Designing a minibinder for a glycoside hydrolase family 97 protein

A loop glycine, set between a proline and a glutamine, has no side chain to offer, yet both the first and second helices of the starting binder rest against it. It belongs to the target, a glycoside hydrolase family 97 C-terminal domain-containing protein from Bacteroidota.

Target sequence: MDISKINPNNHSHVNSTLANQLALYVTMYSPLQMAADLPENYDRFPDAFQFIKDVAIDWERSIYVEAEPGQYITIARKAKESQDWYVGNVNGNDGRNSTLSLKFLDEGKSYLATVYMDGPDADYKLNPQSYKIVSGRVDSKTVLKLHSAVAGGYAISIKALNDVQQAKKVKKLKLK

Starting binder, with 80 residues and three helices: MTPLEFFQGTPKYIYEKGSNLPALQIYHQVFIGHMHELQHEIDNETSKKKKKEGEEEMEELIKLYGEFEELIAKYKKAEQ

Folding the sequences together gives this model.
């Protein structure tokens, strides 16, 4: 079978929140599958679509952080030749309050995490482009609490902070 | 849980518990993404044994791809 002919853009329009759509760039492995679906959104939401500009296209390591068939999946991927990680979570029939441990990060290192998540009134039918962006310092002991809408999710870029003095200036990420 | 176990379990869950079209479309996209990930691993694999194992897994994913397509068609028809 020619896998290149299996393209989500041909037959599927995904009715999901904007945060879910960003997460697909991590969970789908290759961003080329998504590029054609969102050209108008690039101009309207440049802060949210910074994630697409940041996300890696080739991966050294992938971890299925949590998964329940047909319900939700969260994947963390480490970019090739980089210290950076990206996380994508997609949900389905139900909204969720979830907990994400960053224990996959290297011990003793600090990172800048930028979290793109559903806004408090996000709804894939009524308000699919409601989103929230927060950023802050994280490490391997960090645990995040996240709310996701029906057909919602979150995307996270996690970029290494290699200068210890600069890392201390970055405020700790708080998500309750 | 392995990626194959997750994807084999997803149609079973949908048959038993139901779904909605957006959720089904989301998991279809994730599944296609995994197929591409596996193909990249196969293309870059130098071990004949591991390459064959990957190709056998891809054969299972191709069967599942057909099953996902049938489910999506069914749910689109039901929403009319």
């Amino acid at each position: 079978m020619d896998i290149s002919k299996i393209n989500p853009n041909n037959h599927s329009h995904v009715n999901s929140t904007l945060a879910n759509q960003l997460a697909l760039y991590v969970t789908m492995y290759s961003p080329l599958q998504m590029a054609a679906d969102l050209p108008e959104n690039y101009d309207r939401f440049p802060d949210a679509f910074q994630f697409i500009k940041d996300v890696a296209i080739d991966w050294e390591r992938s971890i299925y952080v949590e998964a329940e068939p047909g319900q939700y999946i969260t994947i963390a991927r480490k970019a090739k030749e980089s210290q950076d990680w990206y996380v994508g979570n997609v949900n389905g029939n139900d909204g969720r309050n979830s907990t994400l441990s960053l224990k996959f990060l290297d011990e003793g290192k600090s990172y800048l995490a930028t979290v793109y998540m559903d806004g408090p009134d996000a709804d894939y039918k009524l308000n699919p482009q409601s989103y929230k962006i927060v950023s802050g310092r994280v490490d391997s002991k960090t645990v995040l609490k996240l709310h996701s809408a029906v057909a919602g999710g979150y995307a996270i870029s996690i970029k290494a902070l290699n200068d210890v003095q600069q890392a201390k200036k970055v405020k700790k990420l708080k998500l309750k | 849980m392995t990626p194959l176990e997750f994807f084999q379990g997803t149609p079973k869950y949908i048959y038993e518990k139901g779904s909605n079209l957006p959720a089904l479309q989301i998991y279809h996209q994730v599944f296609i993404g995994h197929m591409h990930e596996l193909q990249h691993e196969i293309d870059n694999e130098t071990s004949k044994k591991k390459k064959k194992e990957g190709e056998e897994e891809m054969e299972e994913l191709i069967k599942l791809y057909g099953e996902f397509e049938e489910l999506i068609a069914k749910y689109k028809k039901a929403e009319q």

Binding has not been measured; every structure and outcome here comes from computational prediction. Each design is made from the incumbent, the best binder so far, and compared with it. Substitutions are always in the binder.

1. Problem: What does Val30Tyr, in helix 2, do? Solution: It gives a poorer predicted binder. Val30 rests against target Thr27 and Ile73, where a large ring may not fit. The variant cannot be placed reliably, so crowding is only a guess.

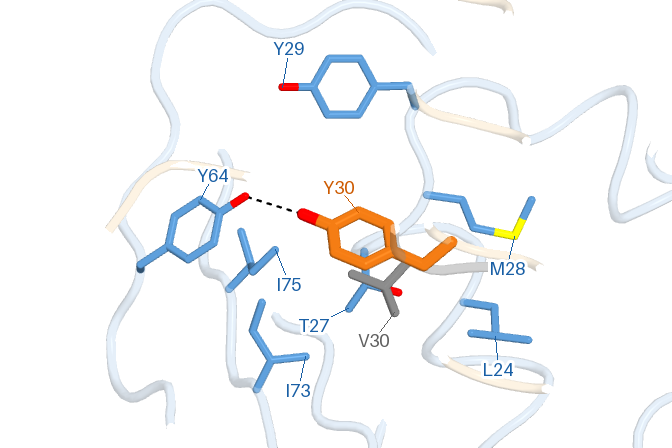
Val30Tyr, with the old side chain gray, the new one orange, and target residues including Thr27 and Ile73 blue. Throughout, dashed lines are the polar contacts of just the one model drawn; the description keeps to bonds found in a majority of the models.

2. Problem: How does Tyr13Ile in helix 1 fare with His36Tyr in helix 2? Solution: The modelled interaction gets weaker. Tyr13 covers target Pro69, Gly70 and Gln71, while His36 touches target Ile3 and hydrogen-bonds to Gln33 and the Ile6 backbone. The new arrangement is uncertain, and this design cannot separate the substitutions.

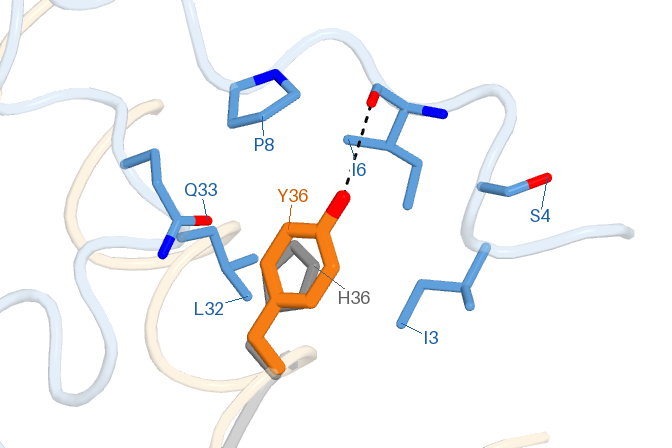
His36Tyr beside target Ile3, Ile6 and Gln33.

3. Problem: What follows from Gly33Asn in helix 2? Solution: The design is predicted to bind more weakly. Glycine only grazes target Met28 and Tyr29; asparagine meets both and hydrogen-bonds to the Tyr29 backbone. However, binder Ile26 trades target Ser16 and Ala151 for Leu24, suggesting that the added bulk shifts the helix.

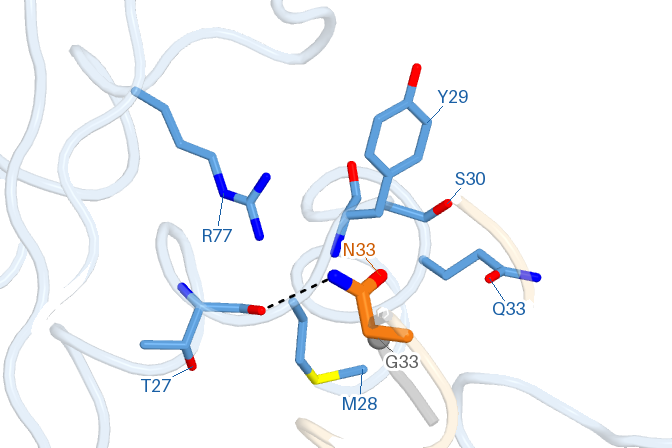
Gly33Asn with target Met28 and Tyr29.

4. Problem: What do Gln25Met and Ile26Leu do in helix 2? Solution: They weaken the modelled interaction. Met25 touches target His11 and Val14 but gives up glutamine's hydrogen bond to the His13 backbone. Leu26 keeps target Val90 and exchanges Ser16 and Ala151 for Asn20 and Leu24. Either the missing bond or the altered branching could be responsible.

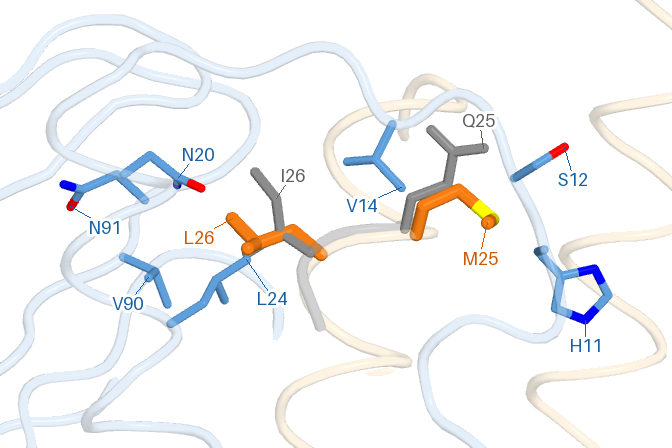
Gln25Met and Ile26Leu among target His11, Val14, Leu24 and Val90.

5. Problem: How do Tyr27Phe and His28Phe, both in helix 2, compare? Solution: This is a better predicted binder and becomes the incumbent. Phe27 loses tyrosine's hydrogen bonds to the target backbone at Gln71, Tyr72 and Gly92, but still lies against these residues and Gly70, and adds Asn91. Phe28 reaches target His11, whereas His28 has no lasting partner. The hydroxyl seems dispensable, though credit belongs to the pair.

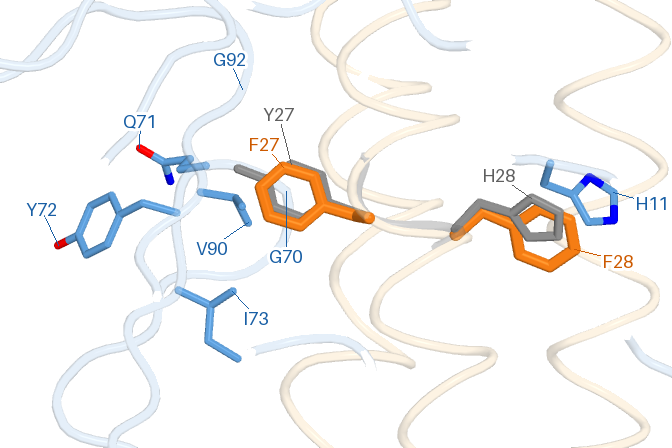
Tyr27Phe and His28Phe with target His11, Gly70, Tyr72 and Gly92.

6. Problem: What happens with Phe6Leu in helix 1 and Phe27Ser in helix 2? Solution: The modelled interaction gets much weaker. Ser27 hydrogen-bonds to the target Gly70 backbone but forfeits the ring's packing. Leu6 loses target Glu68 and Ile73 while gaining Tyr64. The smaller side chains probably leave this surface poorly covered.

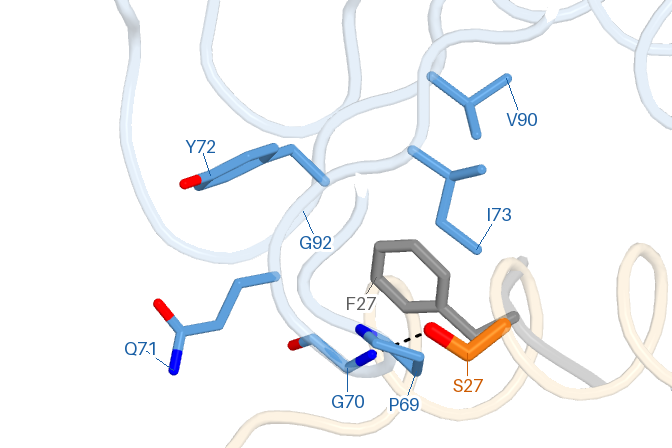
Phe27Ser near target Gly70, Gln71, Tyr72 and Gly92.

7. Problem: What is the effect of Pro22Val, early in helix 2? Solution: The design is predicted to bind more tightly and takes over as incumbent. Like proline, valine touches target Tyr124, but it swaps Asn15 for Ser16 and Ala151. Its branched, nonpolar side chain may fit this spot better, outweighing contacts lost elsewhere.

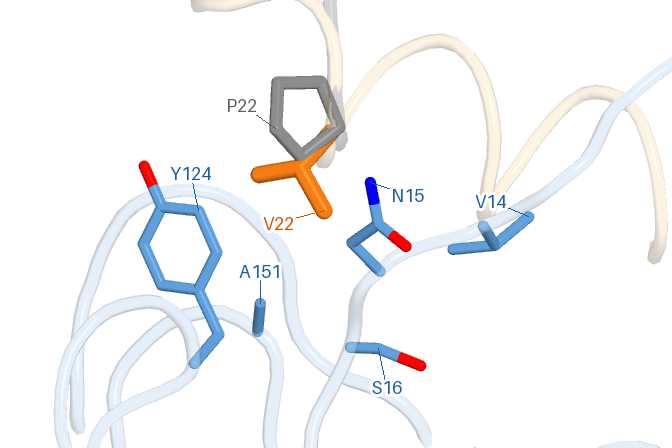
Pro22Val with target Asn15, Ser16, Tyr124 and Ala151.

8. Problem: How does Phe27Asn in helix 2 fare? Solution: It is a far poorer predicted binder. Asparagine retains target Gly70 but loses Gln71, Tyr72 and Gly92. A small polar group apparently cannot replace a broad ring lying across these glycines and their neighbours.

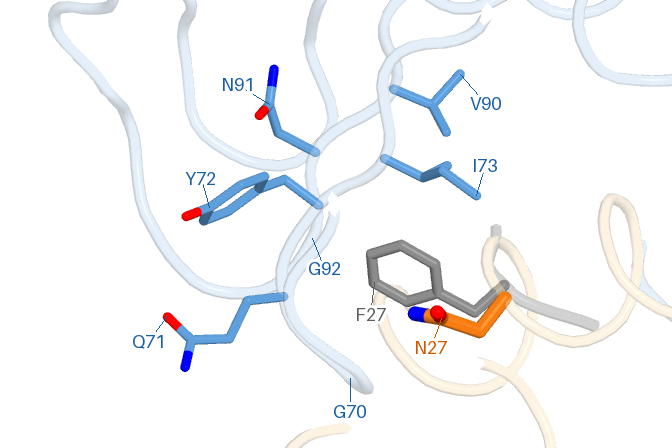
Phe27Asn beside target Gly70, Gln71, Tyr72 and Gly92.

9. Problem: What does His36Asn in helix 2 change? Solution: Predicted binding is about the same, and the incumbent stays. Asparagine gives up target Ile3 and the hydrogen bond to the Ile6 backbone, merely brushing Tyr29, Ser30 and Gln33. Histidine's contacts therefore seem to contribute little.

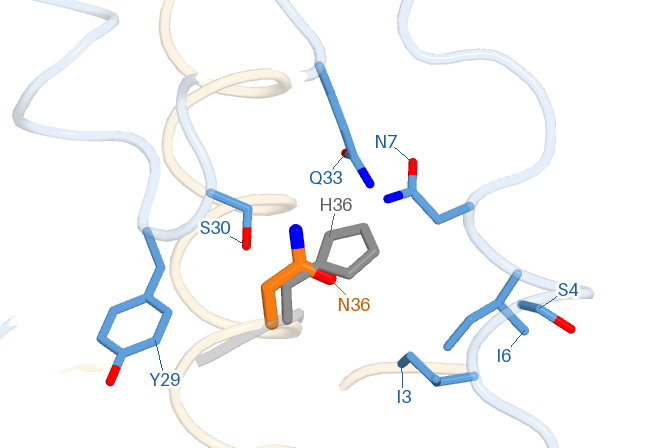
His36Asn with target Ile3, Ile6, Tyr29 and Gln33.

10. Problem: What comes of Asn20Thr, in the loop before helix 2? Solution: The modelled interaction gets stronger, making this the incumbent. Threonine drops a hydrogen bond to target Tyr124, preserves the packing and hydrogen bonding with target Asn93, and also bonds to Asn93 through its own backbone. Its branched side chain may steady the loop.

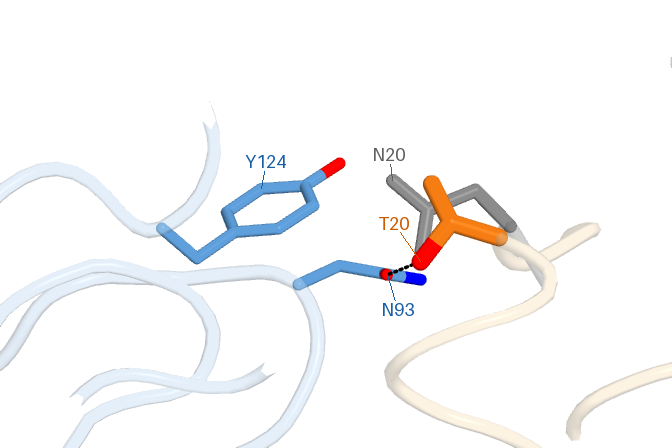
Asn20Thr with target Asn93 and Tyr124.

11. Problem: How do Phe6Leu in helix 1 and Ile32Val in helix 2 perform? Solution: The design is predicted to bind more weakly. Val32 keeps isoleucine's partners, target Ile6 and Pro8. Leu6 holds target Pro69 and gains Tyr64, but loses Ala67, Glu68, Tyr72 and Ile73. The missing ring is the likelier cause, though it is not tested alone.

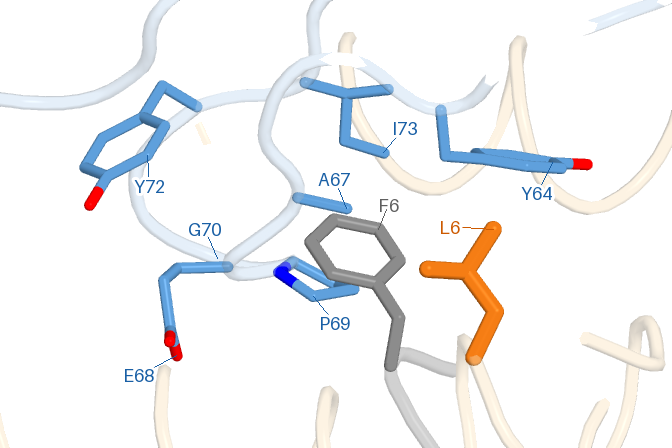
Phe6Leu among target Tyr64, Ala67, Pro69 and Ile73.

12. Problem: What do Gln29Leu and His36Tyr do in helix 2? Solution: The modelled interaction hardly changes, and neither is kept. Leu29 retains target Val14 and Met28, exchanging Pro8 for His11, Ser12 and Leu24. Tyr36 preserves histidine's contacts and adds target Pro8. The wider contact brings no evident benefit.

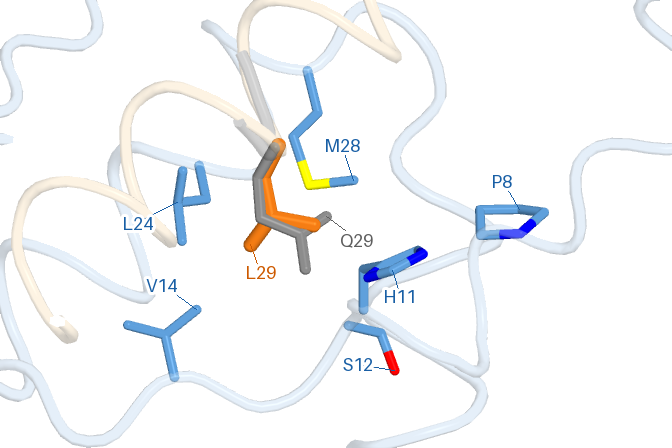
Gln29Leu with target His11, Ser12, Val14, Leu24 and Met28.

13. Problem: What results from Phe7Lys in helix 1 with Val22Ala in helix 2? Solution: A much poorer predicted binder results, with no dependable placement on the target. Alanine may be too short to span target Ser16, Tyr124 and Ala151 as valine does. Phe7 only skims target Tyr64 but might support the binder's fold, so the cause remains open.

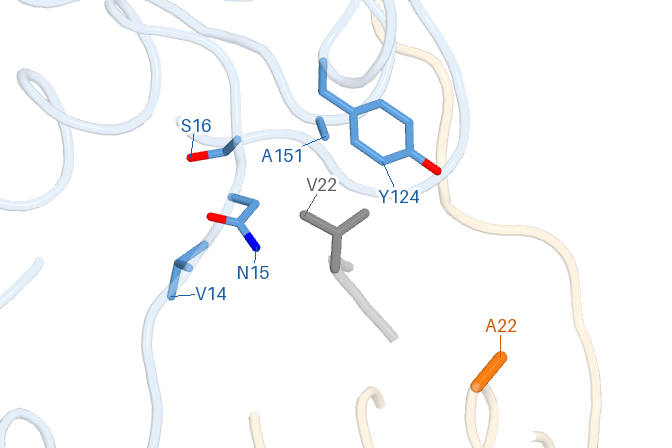
Val22Ala, laid onto the earlier design's pose, with target Ser16, Tyr124 and Ala151.

14. Problem: How does Gln29Leu in helix 2 fare alone? Solution: Predicted binding is level with the incumbent, which remains. Leucine keeps glutamine's contacts with target Pro8, Val14 and Met28 and adds His11 and Leu24. This largely nonpolar patch seems to accept either side chain.

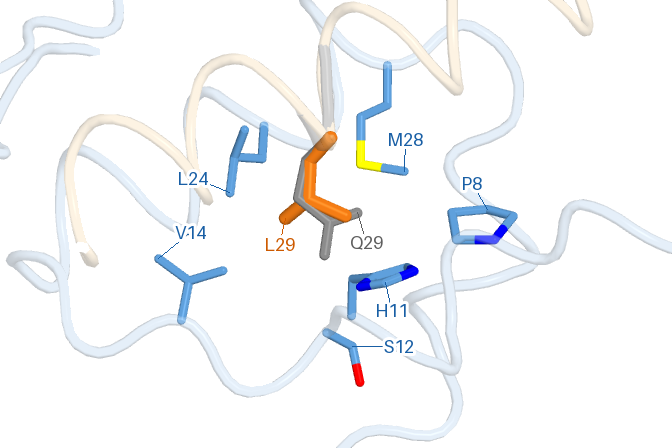
Gln29Leu among target Pro8, His11, Val14, Leu24 and Met28.

15. Problem: What does His36Tyr in helix 2 do by itself? Solution: It leaves the modelled interaction essentially unchanged and is not adopted. Tyrosine touches target Ile3 and Gln33 without histidine's bond to the Ile6 backbone. This tolerance points to Tyr13Ile as the liability in design 2, although the incumbent has since changed.

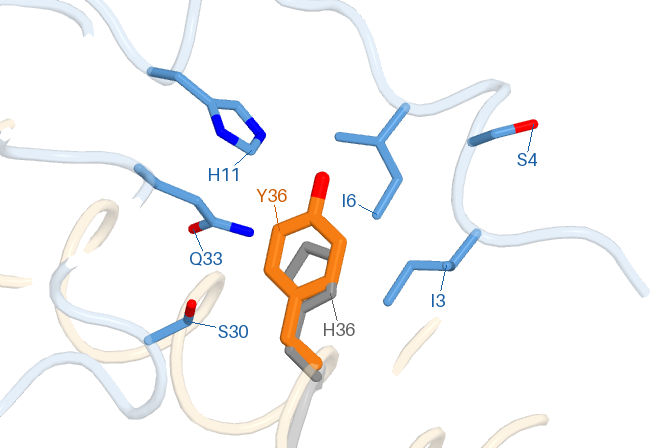
His36Tyr near target Ile3, Ile6 and Gln33.

16. Problem: What follows from Phe6Gln and Tyr13Phe in helix 1? Solution: The design is predicted to bind far more weakly. Gln6 touches only target Tyr64, abandoning the patch around Pro69, and Phe13 lacks tyrosine's steady hold on target Pro69, Gly70 and Gln71. Binder Met1 and Thr10 also lose contacts, suggesting that the pair loosens helix 1 from the target.

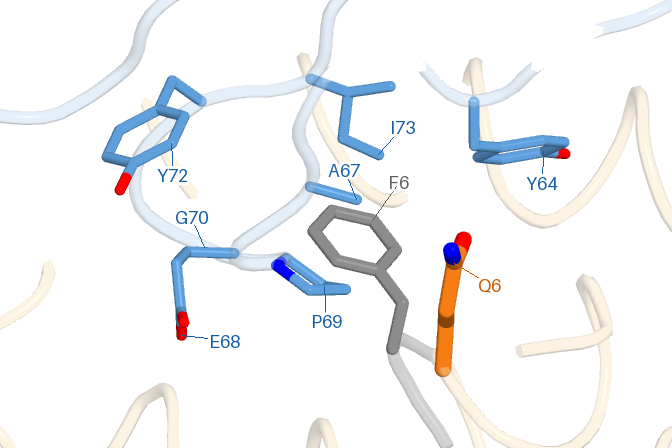
Phe6Gln with target Tyr64, Ala67, Pro69 and Ile73.

17. Problem: How do Ala23Glu and Ile26Lys in helix 2 compare? Solution: The modelled interaction becomes much weaker. Glu23 keeps target Gly92 and adds Asn93, bonding to its backbone. Lys26 hydrogen-bonds to the target Ala151 backbone but loses Val14 and Ser16. Partly burying charges probably costs more than these bonds repay, though neither substitution is isolated.

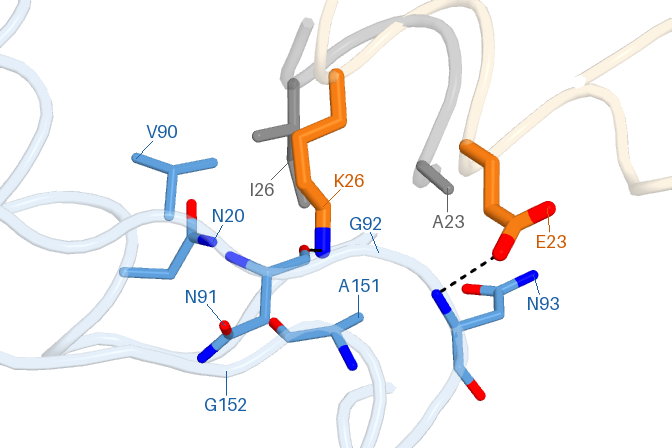
Ala23Glu and Ile26Lys with target Val90, Gly92, Asn93 and Ala151.

The best overall is design 10, a far better predicted binder than the start, with a confidently modelled interface. It carries Asn20Thr, Pro22Val, Tyr27Phe and His28Phe.

Final sequence: MTPLEFFQGTPKYIYEKGSTLVALQIFFQVFIGHMHELQHEIDNETSKKKKKEGEEEMEELIKLYGEFEELIAKYKKAEQ

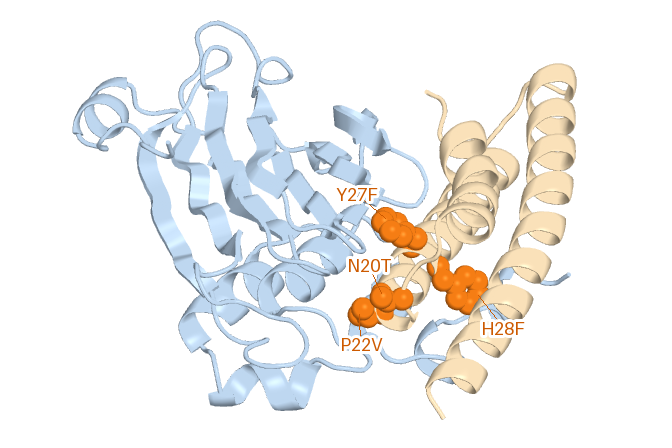
The final complex, with the target pale blue, the binder pale orange and the substituted side chains as orange spheres.

The predictions favor aromatic cover around target Gly70. The clearest case is binder Phe27, adopted together with Phe28; evidence for Phe6 and Tyr13 comes only from paired substitutions. They also favor branched side chains nearby: Thr20 hydrogen-bonding to target Asn93, Val22 against target Ser16, Tyr124 and Ala151, and probably Ile26 against target Val90. Binder position 29 accepts glutamine or leucine, and position 36 histidine, asparagine or tyrosine.

The same predictions argue against small polar residues at binder position 27, a bulky ring at 30 and enlarging Gly33, and, less certainly, against removing the ring at 6 or placing charges at 23 and 26. An extra contact or hydrogen bond does not by itself make a better predicted binder.